# Mutations in a minibinder designed against a DUF3368 protein

## Starting design

The target is a DUF3368 domain-containing protein from unclassified Anaerolineae, and the binder has 80 residues. All structures and binding effects here are computed, not measured.

Target sequence: MIVVSNAGPLIALGKLGQLGLLLRLYDRILIPREVYHEVVVNGLRLGAPDAHAVDFLVRQGSIQVVDVTLPTPLPDWALPIDAGEVEVIVLGQHRKADWVLIDNAHARRAAHQAGLSPKGTVGVLLAAFRQDYLSVRELELLIETIKGRPELWISERLCNQALAQARREA

Starting binder: SVVKKVMKKFGIDNKEFEKQAELLMKDLQKSYDKNGGLTEKQFYKVYDQHQEELDDDLDVLGVDVTKVSKELFKEFLASN

A model of the two together, with the target as the first chain:
């Protein structure tokens, strides 16, 4: 499976110490240059430990950075989202990504309108749980950590639904 | 119903999704009746009003949002 990731899921998984799940779940992990700048370049300047973890995976070749040429004029779905999000979706279309990793609601709508399949951070954790890479207890601890970290911008409703679903499946 | 047909196709067994998809079907029917039909553009305009709830439910279920929304549209038109 090929995935293209936005910044949000990389930062969240990095802060959770779970970037390794991406390597176990997906064959190719691509990020646009704009996402690399947001997560790694800006993150290293701010001293974020997750920036170091992502940069290590890029340097190792486990995450591939891609330069993206944007269409001129931009498609209508691009109007409400930022440039990095546009690059994720354009790259996803060009590479026929199986998933685009996106938490932001406007960017998920744009991906949907562009014919792509969005998946969020919680969706990645649930995919890992379904593959037995996480126990139900490990998943519960990760989701409770997300709920205690408002800077991740992942809703409590989504977290509670994910816990309920995982418990039904266990 | 349209929702139950789509749920069966994608292996969805989730009451929260069913509830939200039925609310979508109600709003699609209002749009269809008002306009004498439903274009793809009109479908996505209505879908967008439900998008955050439906996307959360489908993300939790690990189901492809884009494939489900396309099937909901297809089955809605077939039922009308």
């Amino acid at each position: 499976m090929i995935v293209v990731s936005n910044a949000g899921p990389l930062i969240a998984l990095g802060k959770l110490g779970q970037l390794g799940l991406l390597l176990r779940l997906y064959d190719r992990i691509l990020i646009p240059r704009e996402v690399y700048h947001e997560v790694v370049v800006n993150g290293l300047r701010l001293g974020a430990p997750d920036a170091h973890a992502v940069d290590f995976l890029v340097r190792q070749g486990s995450i591939q950075v891609v330069d993206v040429t944007l269409p001129t004029p931009l498609p209508d779905w691009a109007l409400p989202i930022d440039a990095g999000e546009v690059e994720v979706i354009v790259l996803g279309q060009h590479r026929k990504a199986d998933w685009v990793l996106i938490d932001n609601a406007h960017a998920r709508r744009a991906a949907h309108q562009a014919g792509l399949s969005p998946k969020g951070t919680v969706g990645v954790l649930l995919a890992a749980f379904r593959q037995d890479y996480l126990s139900v207890r490990e998943l519960e601890l990760l989701i409770e950590t997300i709920k205690g970290r408002p800077e991740l911008w992942i809703s409590e409703r989504l977290c509670n639904q994910a816990l309920a679903q995982a418990r039904r499946e266990a | 119903s349209v929702v139950k047909k789509v749920m069966k196709k994608f292996g969805i067994d989730n009451k929260e999704f069913e509830k939200q998809a039925e609310l979508l079907m109600k709003d699609l029917q209002k749009s269809y009746d008002k306009n004498g039909g439903l274009t793809e553009k009109q479908f996505y305009k209505v879908y967008d009003q439900h998008q955050e709830e439906l996307d959360d439910d489908l993300d939790v279920l690990g189901v492809d949002v884009t494939k489900v929304s396309k099937e909901l549209f297809k089955e809605f038109l077939a039922s009308n």

The binder docks mainly through its third helix, where D48, D55, D56, D57 and D59 form salt bridges with target R108, R109 and R157, and V60 rests against target L126, Q161, A162 and Q165. Binder Y44, Y47 and the start of helix 4 gather around target H112. Each mutant is compared with its parent, the best design so far.

## D59E

Binder D59 pairs with target R108, lies against K119 and hydrogen-bonds to the G120 backbone. Glutamate is predicted to improve binding. It keeps these contacts, adds a hydrogen bond to the G123 backbone and packs against G123 and L158. The extra reach probably outweighs the loss of binder E16's salt bridge and V60's contact with L126. D59E is carried forward.

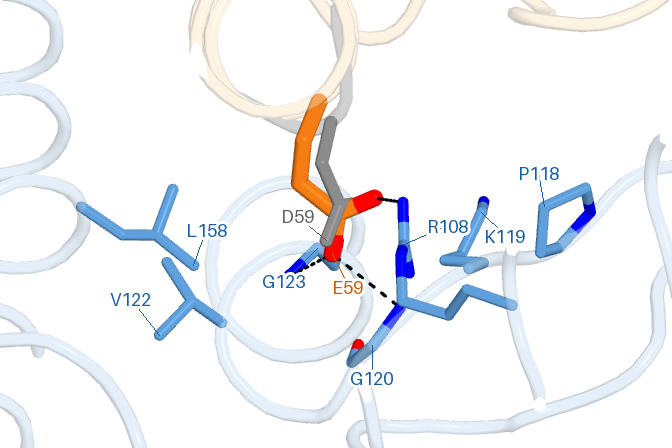
D59E near target R108, G120 and G123, with the old side chain gray, the new one orange and target residues blue. Dashes in these pictures mark polar contacts in a single prediction; only those that persist from model to model count as bonds in the text.

## E59I

Binder E59 links target R108 to the backbone at G120 and G123. According to the model, isoleucine greatly weakens binding. It only leans on R108, whose salt bridge with binder D55 also shifts to D56. A hydrocarbon side chain can neither pair with arginine nor accept backbone hydrogen bonds, which likely explains the loss.

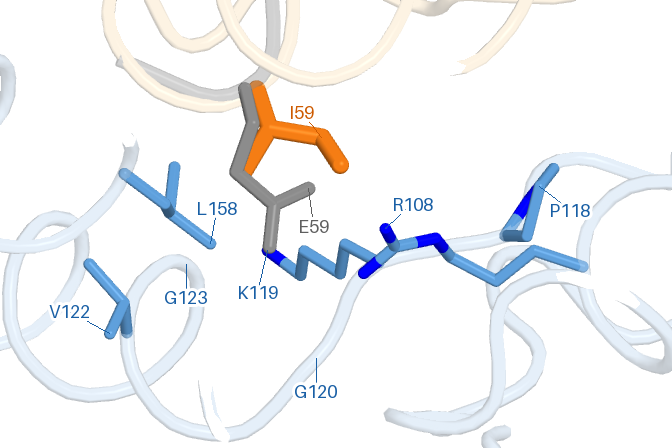
E59I with target R108, K119, G120 and G123.

## E59V

Valine replaces the same R108-bound glutamate. The predicted interface is far weaker, and the binder cannot be placed reliably. As with isoleucine, the missing carboxylate is the probable cause.

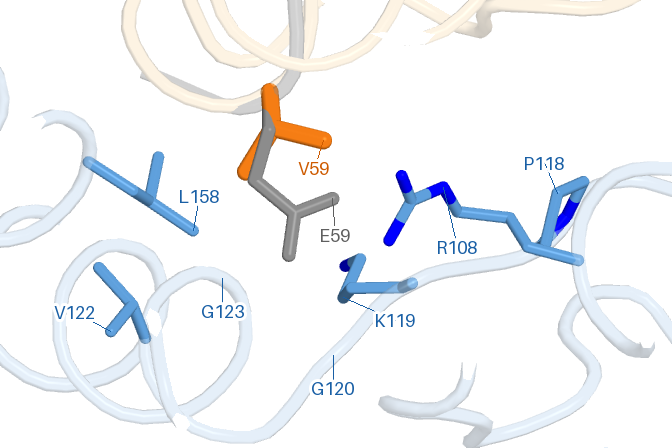
E59V with target R108, G120 and G123.

## G62Q

Binder G62, in the loop after helix 3, only grazes target R130. Modelled in complex, G62Q binds about as well as the parent. Glutamine hydrogen-bonds to target K119 and the G123 and A127 backbones, and lies against L126, A127 and R130. These additions bring no evident benefit, so glycine stays.

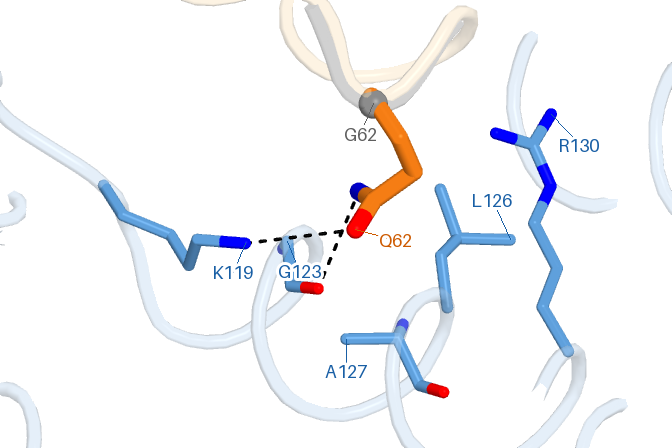
G62Q among target K119, G123, L126, A127 and R130.

## G62P

Proline replaces the same glycine beside target R130. Predicted affinity falls far behind the parent's, and no dependable docking emerges. Since glutamine fits here, proline's constrained backbone is a likelier problem than the mere presence of a side chain.

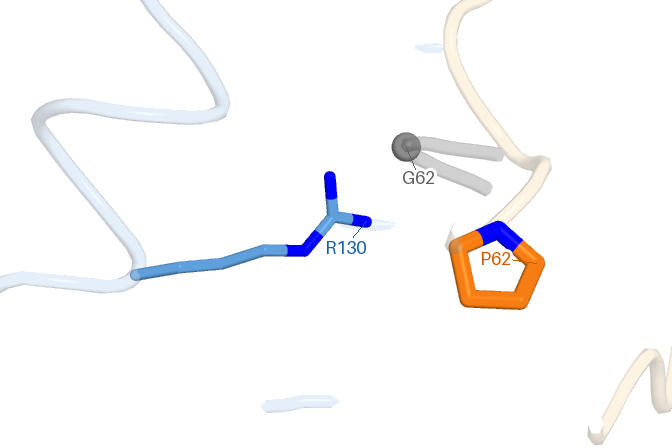
G62P laid onto the parent's pose, beside target R130.

## F73M

Binder F73, in helix 4, has no lasting contact with the target. Methionine leaves predicted binding essentially unchanged. It too stays off the interface, and although binder D48 loses its salt bridge to target R109, no cost is apparent. The mutation is not kept.

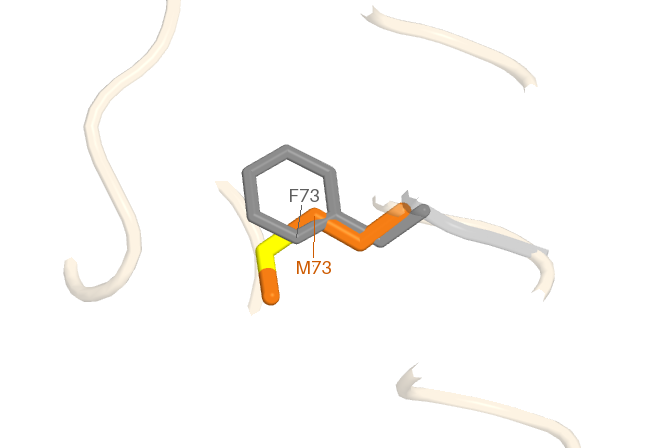
F73M, with no target residue close enough to draw.

## E53M

Binder E53, in helix 3, lies against target R157 without forming a salt bridge. The model suggests that methionine has little effect on binding. It rests on R157 in the same way, while binder E16 regains its bridge to that arginine. The charge at 53 seems dispensable, and the parent stands.

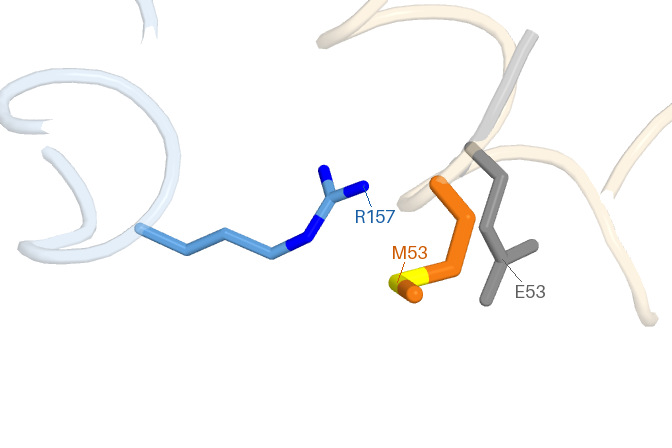
E53M beside target R157.

## V65S

Binder V65, at the start of helix 4, brushes target R108 and H112. The serine mutant has a stronger predicted interface. Its hydroxyl hydrogen-bonds to H112, as binder D55 now does, and binder E52 and D64 settle against target A105 and S117. A small polar group probably suits the histidine better than a loosely fitting valine. V65S joins the parent.

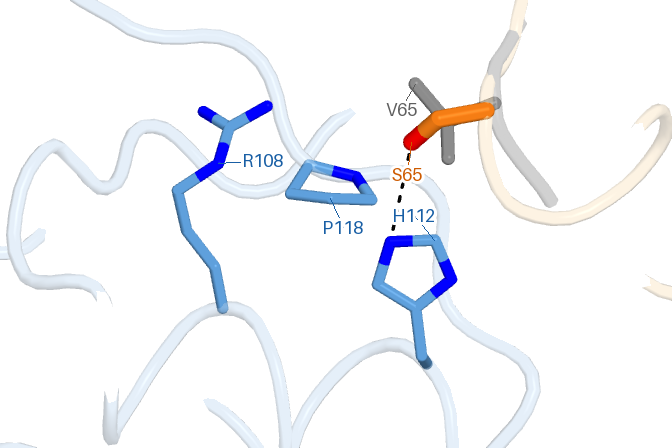
V65S with target R108, H112 and P118.

## E53R

Arginine reverses the charge of binder E53, next to target R157. In the modelled complex, binding appears unchanged. R53 packs against R157 despite their like charges, again suggesting that charge matters little here. Glutamate is retained.

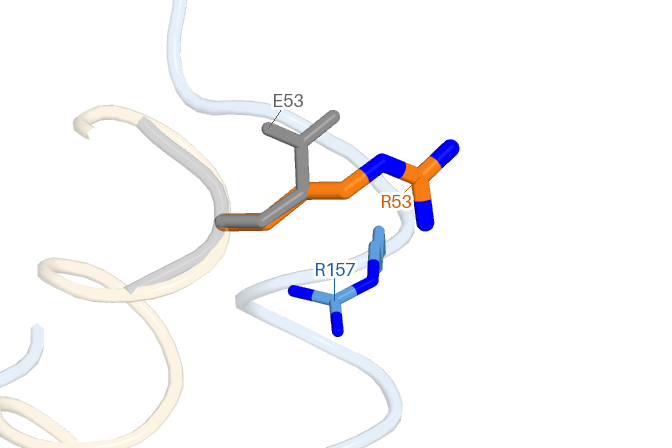
E53R beside target R157.

## E53I

Isoleucine replaces the same glutamate on target R157. Predicted affinity comes out level with the parent's. I53 scarcely reaches the arginine, so even this packing seems to contribute little. The parent is unchanged.

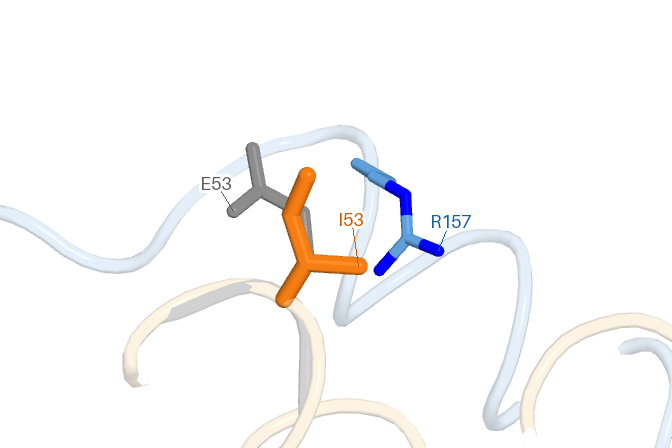
E53I beside target R157.

## Q51D, V60M and D64V

Binder Q51 lies on target R109, V60 sits against Q161, A162 and Q165, and D64 touches W99 and hydrogen-bonds to S117. Together, these mutations make predicted binding much worse, leaving no trustworthy pose. Methionine may crowd the valine's site, and V64 has no side-chain group to bond with S117, but the individual effects cannot be separated.

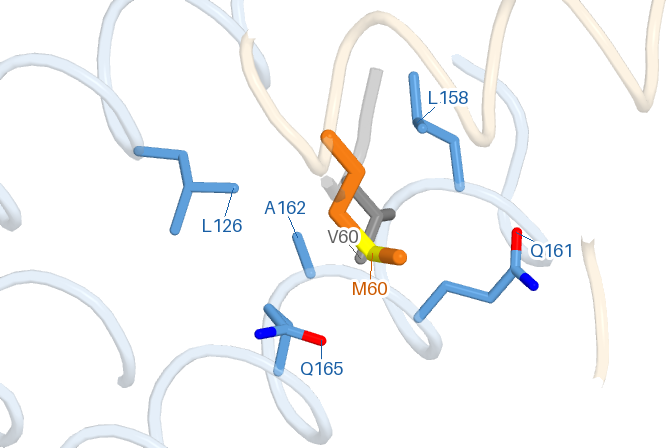
V60M with target L126, L158, Q161, A162 and Q165.

## N14P, L61N and D64N

Binder N14 skims target Q165 and R168, L61 skims R130 and Q165, and D64 contacts W99 and S117. The model indicates sharply diminished binding. N64 keeps the S117 hydrogen bond but not the packing, N61 grazes R130, and P14 has no stable contact. Hydrogen bonds to target H112 rearrange, with those from the binder's D55, S65 and T66 side chains lost and others gained. Proline or the loss of leucine might also disturb the fold, though no single cause is isolated.

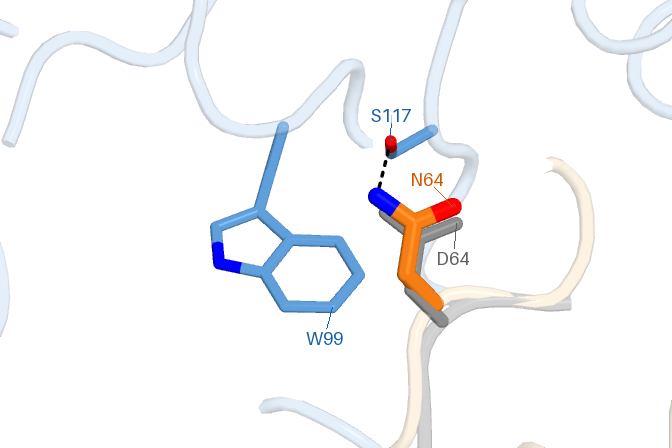
D64N with target W99 and S117.

## D57N

Binder D57 pairs with target R157 and hydrogen-bonds to Q161. The mutant's predicted interface is about as strong as the parent's. N57 loses both interactions, and binder T66 loses a hydrogen bond to target H112. The contacts do not explain this tolerance, and aspartate stays.

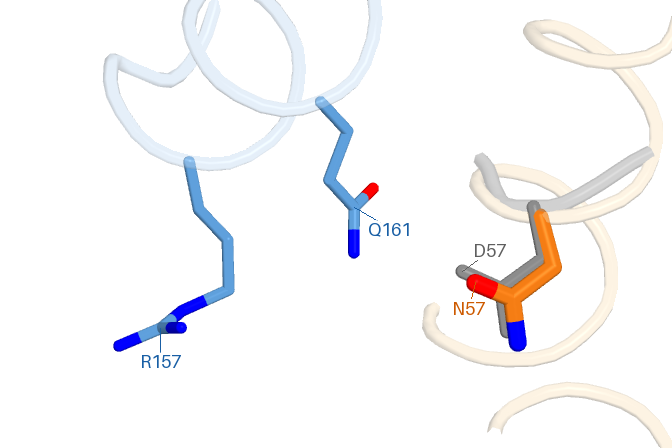
D57N with target R157 and Q161.

## D56E, L61F and S65Y

Binder D56 contacts target R157 and L158, L61 lightly touches R130 and Q165, and S65 hydrogen-bonds to H112. In the model, this triple mutant is a far weaker binder. E56 keeps its partners and adds S155, F61 rests on Q165, and Y65 bonds to R108 and lies on P118 instead of engaging H112. Binder D55 loses both R108 and H112. The bulky tyrosine may disrupt this polar cluster, but it is not tested alone.

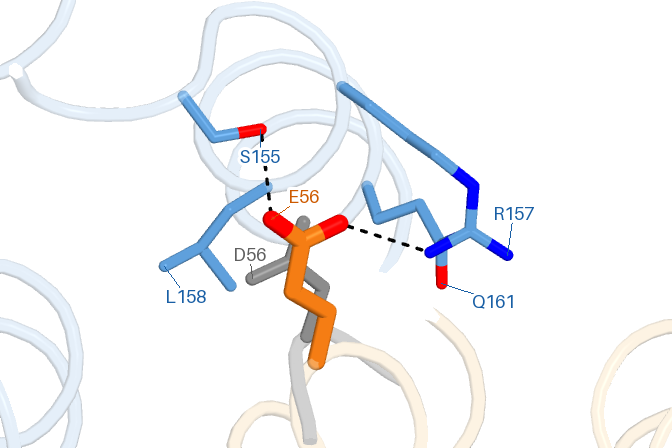
D56E with target S155, R157, L158 and Q161.

## Q51I

Binder Q51, in helix 3, rests on target R109. With isoleucine, predicted affinity comes out ahead. I51 packs against both R108 and R109, plausibly using the hydrocarbon stems of the arginines as a nonpolar surface. Binder Y44, S69 and K70 gain contacts with target H112, while losses include binder D56's bridge to R157 and T66's hydrogen bond to H112. Q51I is carried forward.

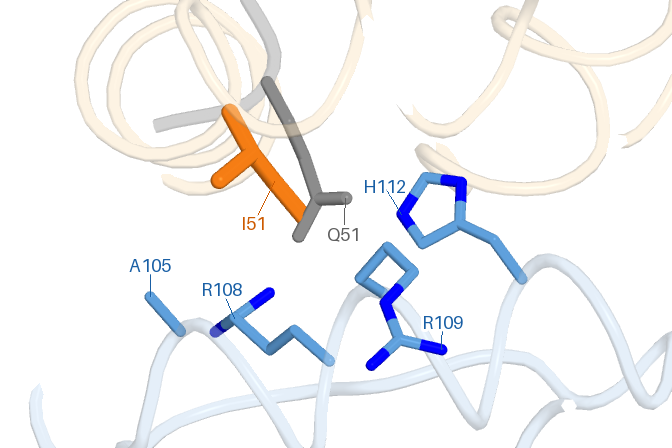
Q51I with target A105, R108, R109 and H112.

## D48G, E53I and K70Q

Binder D48 lies on target R109, E53 lies on R157, and K70 hydrogen-bonds to the H112 backbone. The combination improves predicted binding. G48 and Q70 make only glancing contact, I53 rests on R157, and new links join binder K41 to target D76 and binder E16 to target Q161. A small repositioning may underlie the gain. E53I alone was neutral in an earlier parent, and neither other mutation is isolated. All three are kept.

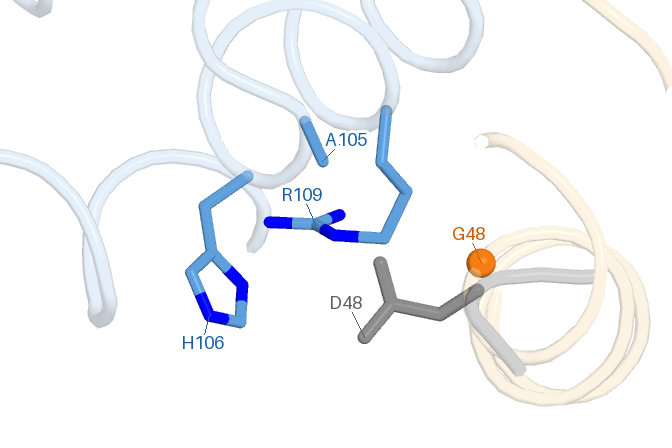
D48G with target A105, H106 and R109.

## E16D, E59D and D64N

Binder E16 contacts target R157 and Q161, E59 engages R108 and the K119, G120 and G123 stretch, and D64 contacts W99 and S117. The model suggests little net effect on binding. D16 keeps only Q161, D59 keeps R108 and G120, and N64 keeps both partners. New packing by binder I51 and V60 may offset the shorter acids. The result also suggests that D64N alone does not explain the earlier loss with N14P and L61N. The parent is retained.

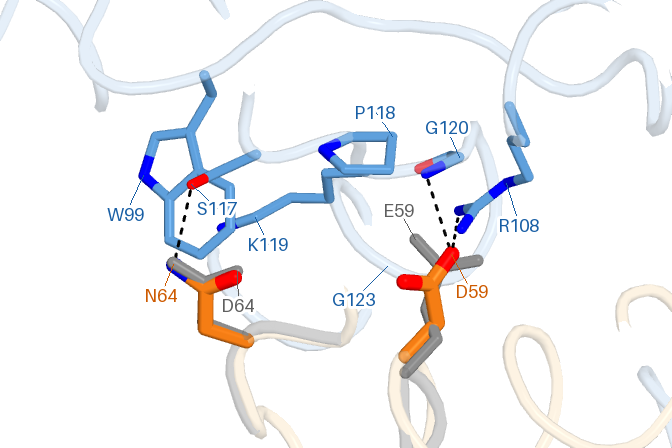
E59D and D64N with target W99, R108, S117, K119, G120 and G123.

## Final design

The best design carries D48G, Q51I, E53I, D59E, V65S and K70Q. Its interface is modelled with confidence, and it is predicted to bind far better than the starting design.

Final binder: SVVKKVMKKFGIDNKEFEKQAELLMKDLQKSYDKNGGLTEKQFYKVYGQHIEILDDDLEVLGVDSTKVSQELFKEFLASN

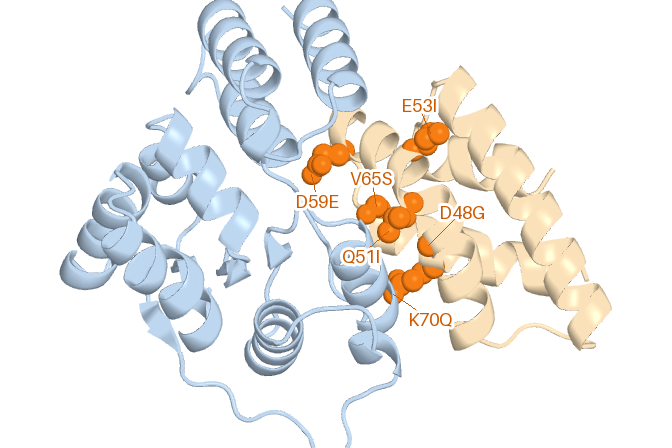
The final complex, with the target pale blue, the binder pale orange and side chains that differ from the start as orange spheres.

## What the predictions favor

Above all, the predictions favor an acid at binder position 59, pairing with target R108 and hydrogen-bonding to the G120 backbone. Glutamate does better in the direct comparison, although aspartate is tolerated alongside other changes. They also favor isoleucine at 51 against the stems of target R108 and R109, and a small hydroxyl at 65, which joins binder D55, T66 and S69 in bonding to target H112. Binder V60 and a polar residue at 64 hold their contacts in the best design, but neither position is tested alone.

Binder position 53 accepts varied side chains, and D57N, G62Q and F73M make little predicted difference, so gaining or losing a contact need not change the outcome. The clearest things to avoid are branched hydrophobic residues at 59 and proline at 62. Bulkier residues at 60 and 65, and valine at 64, are suspect only as parts of poorly performing combinations.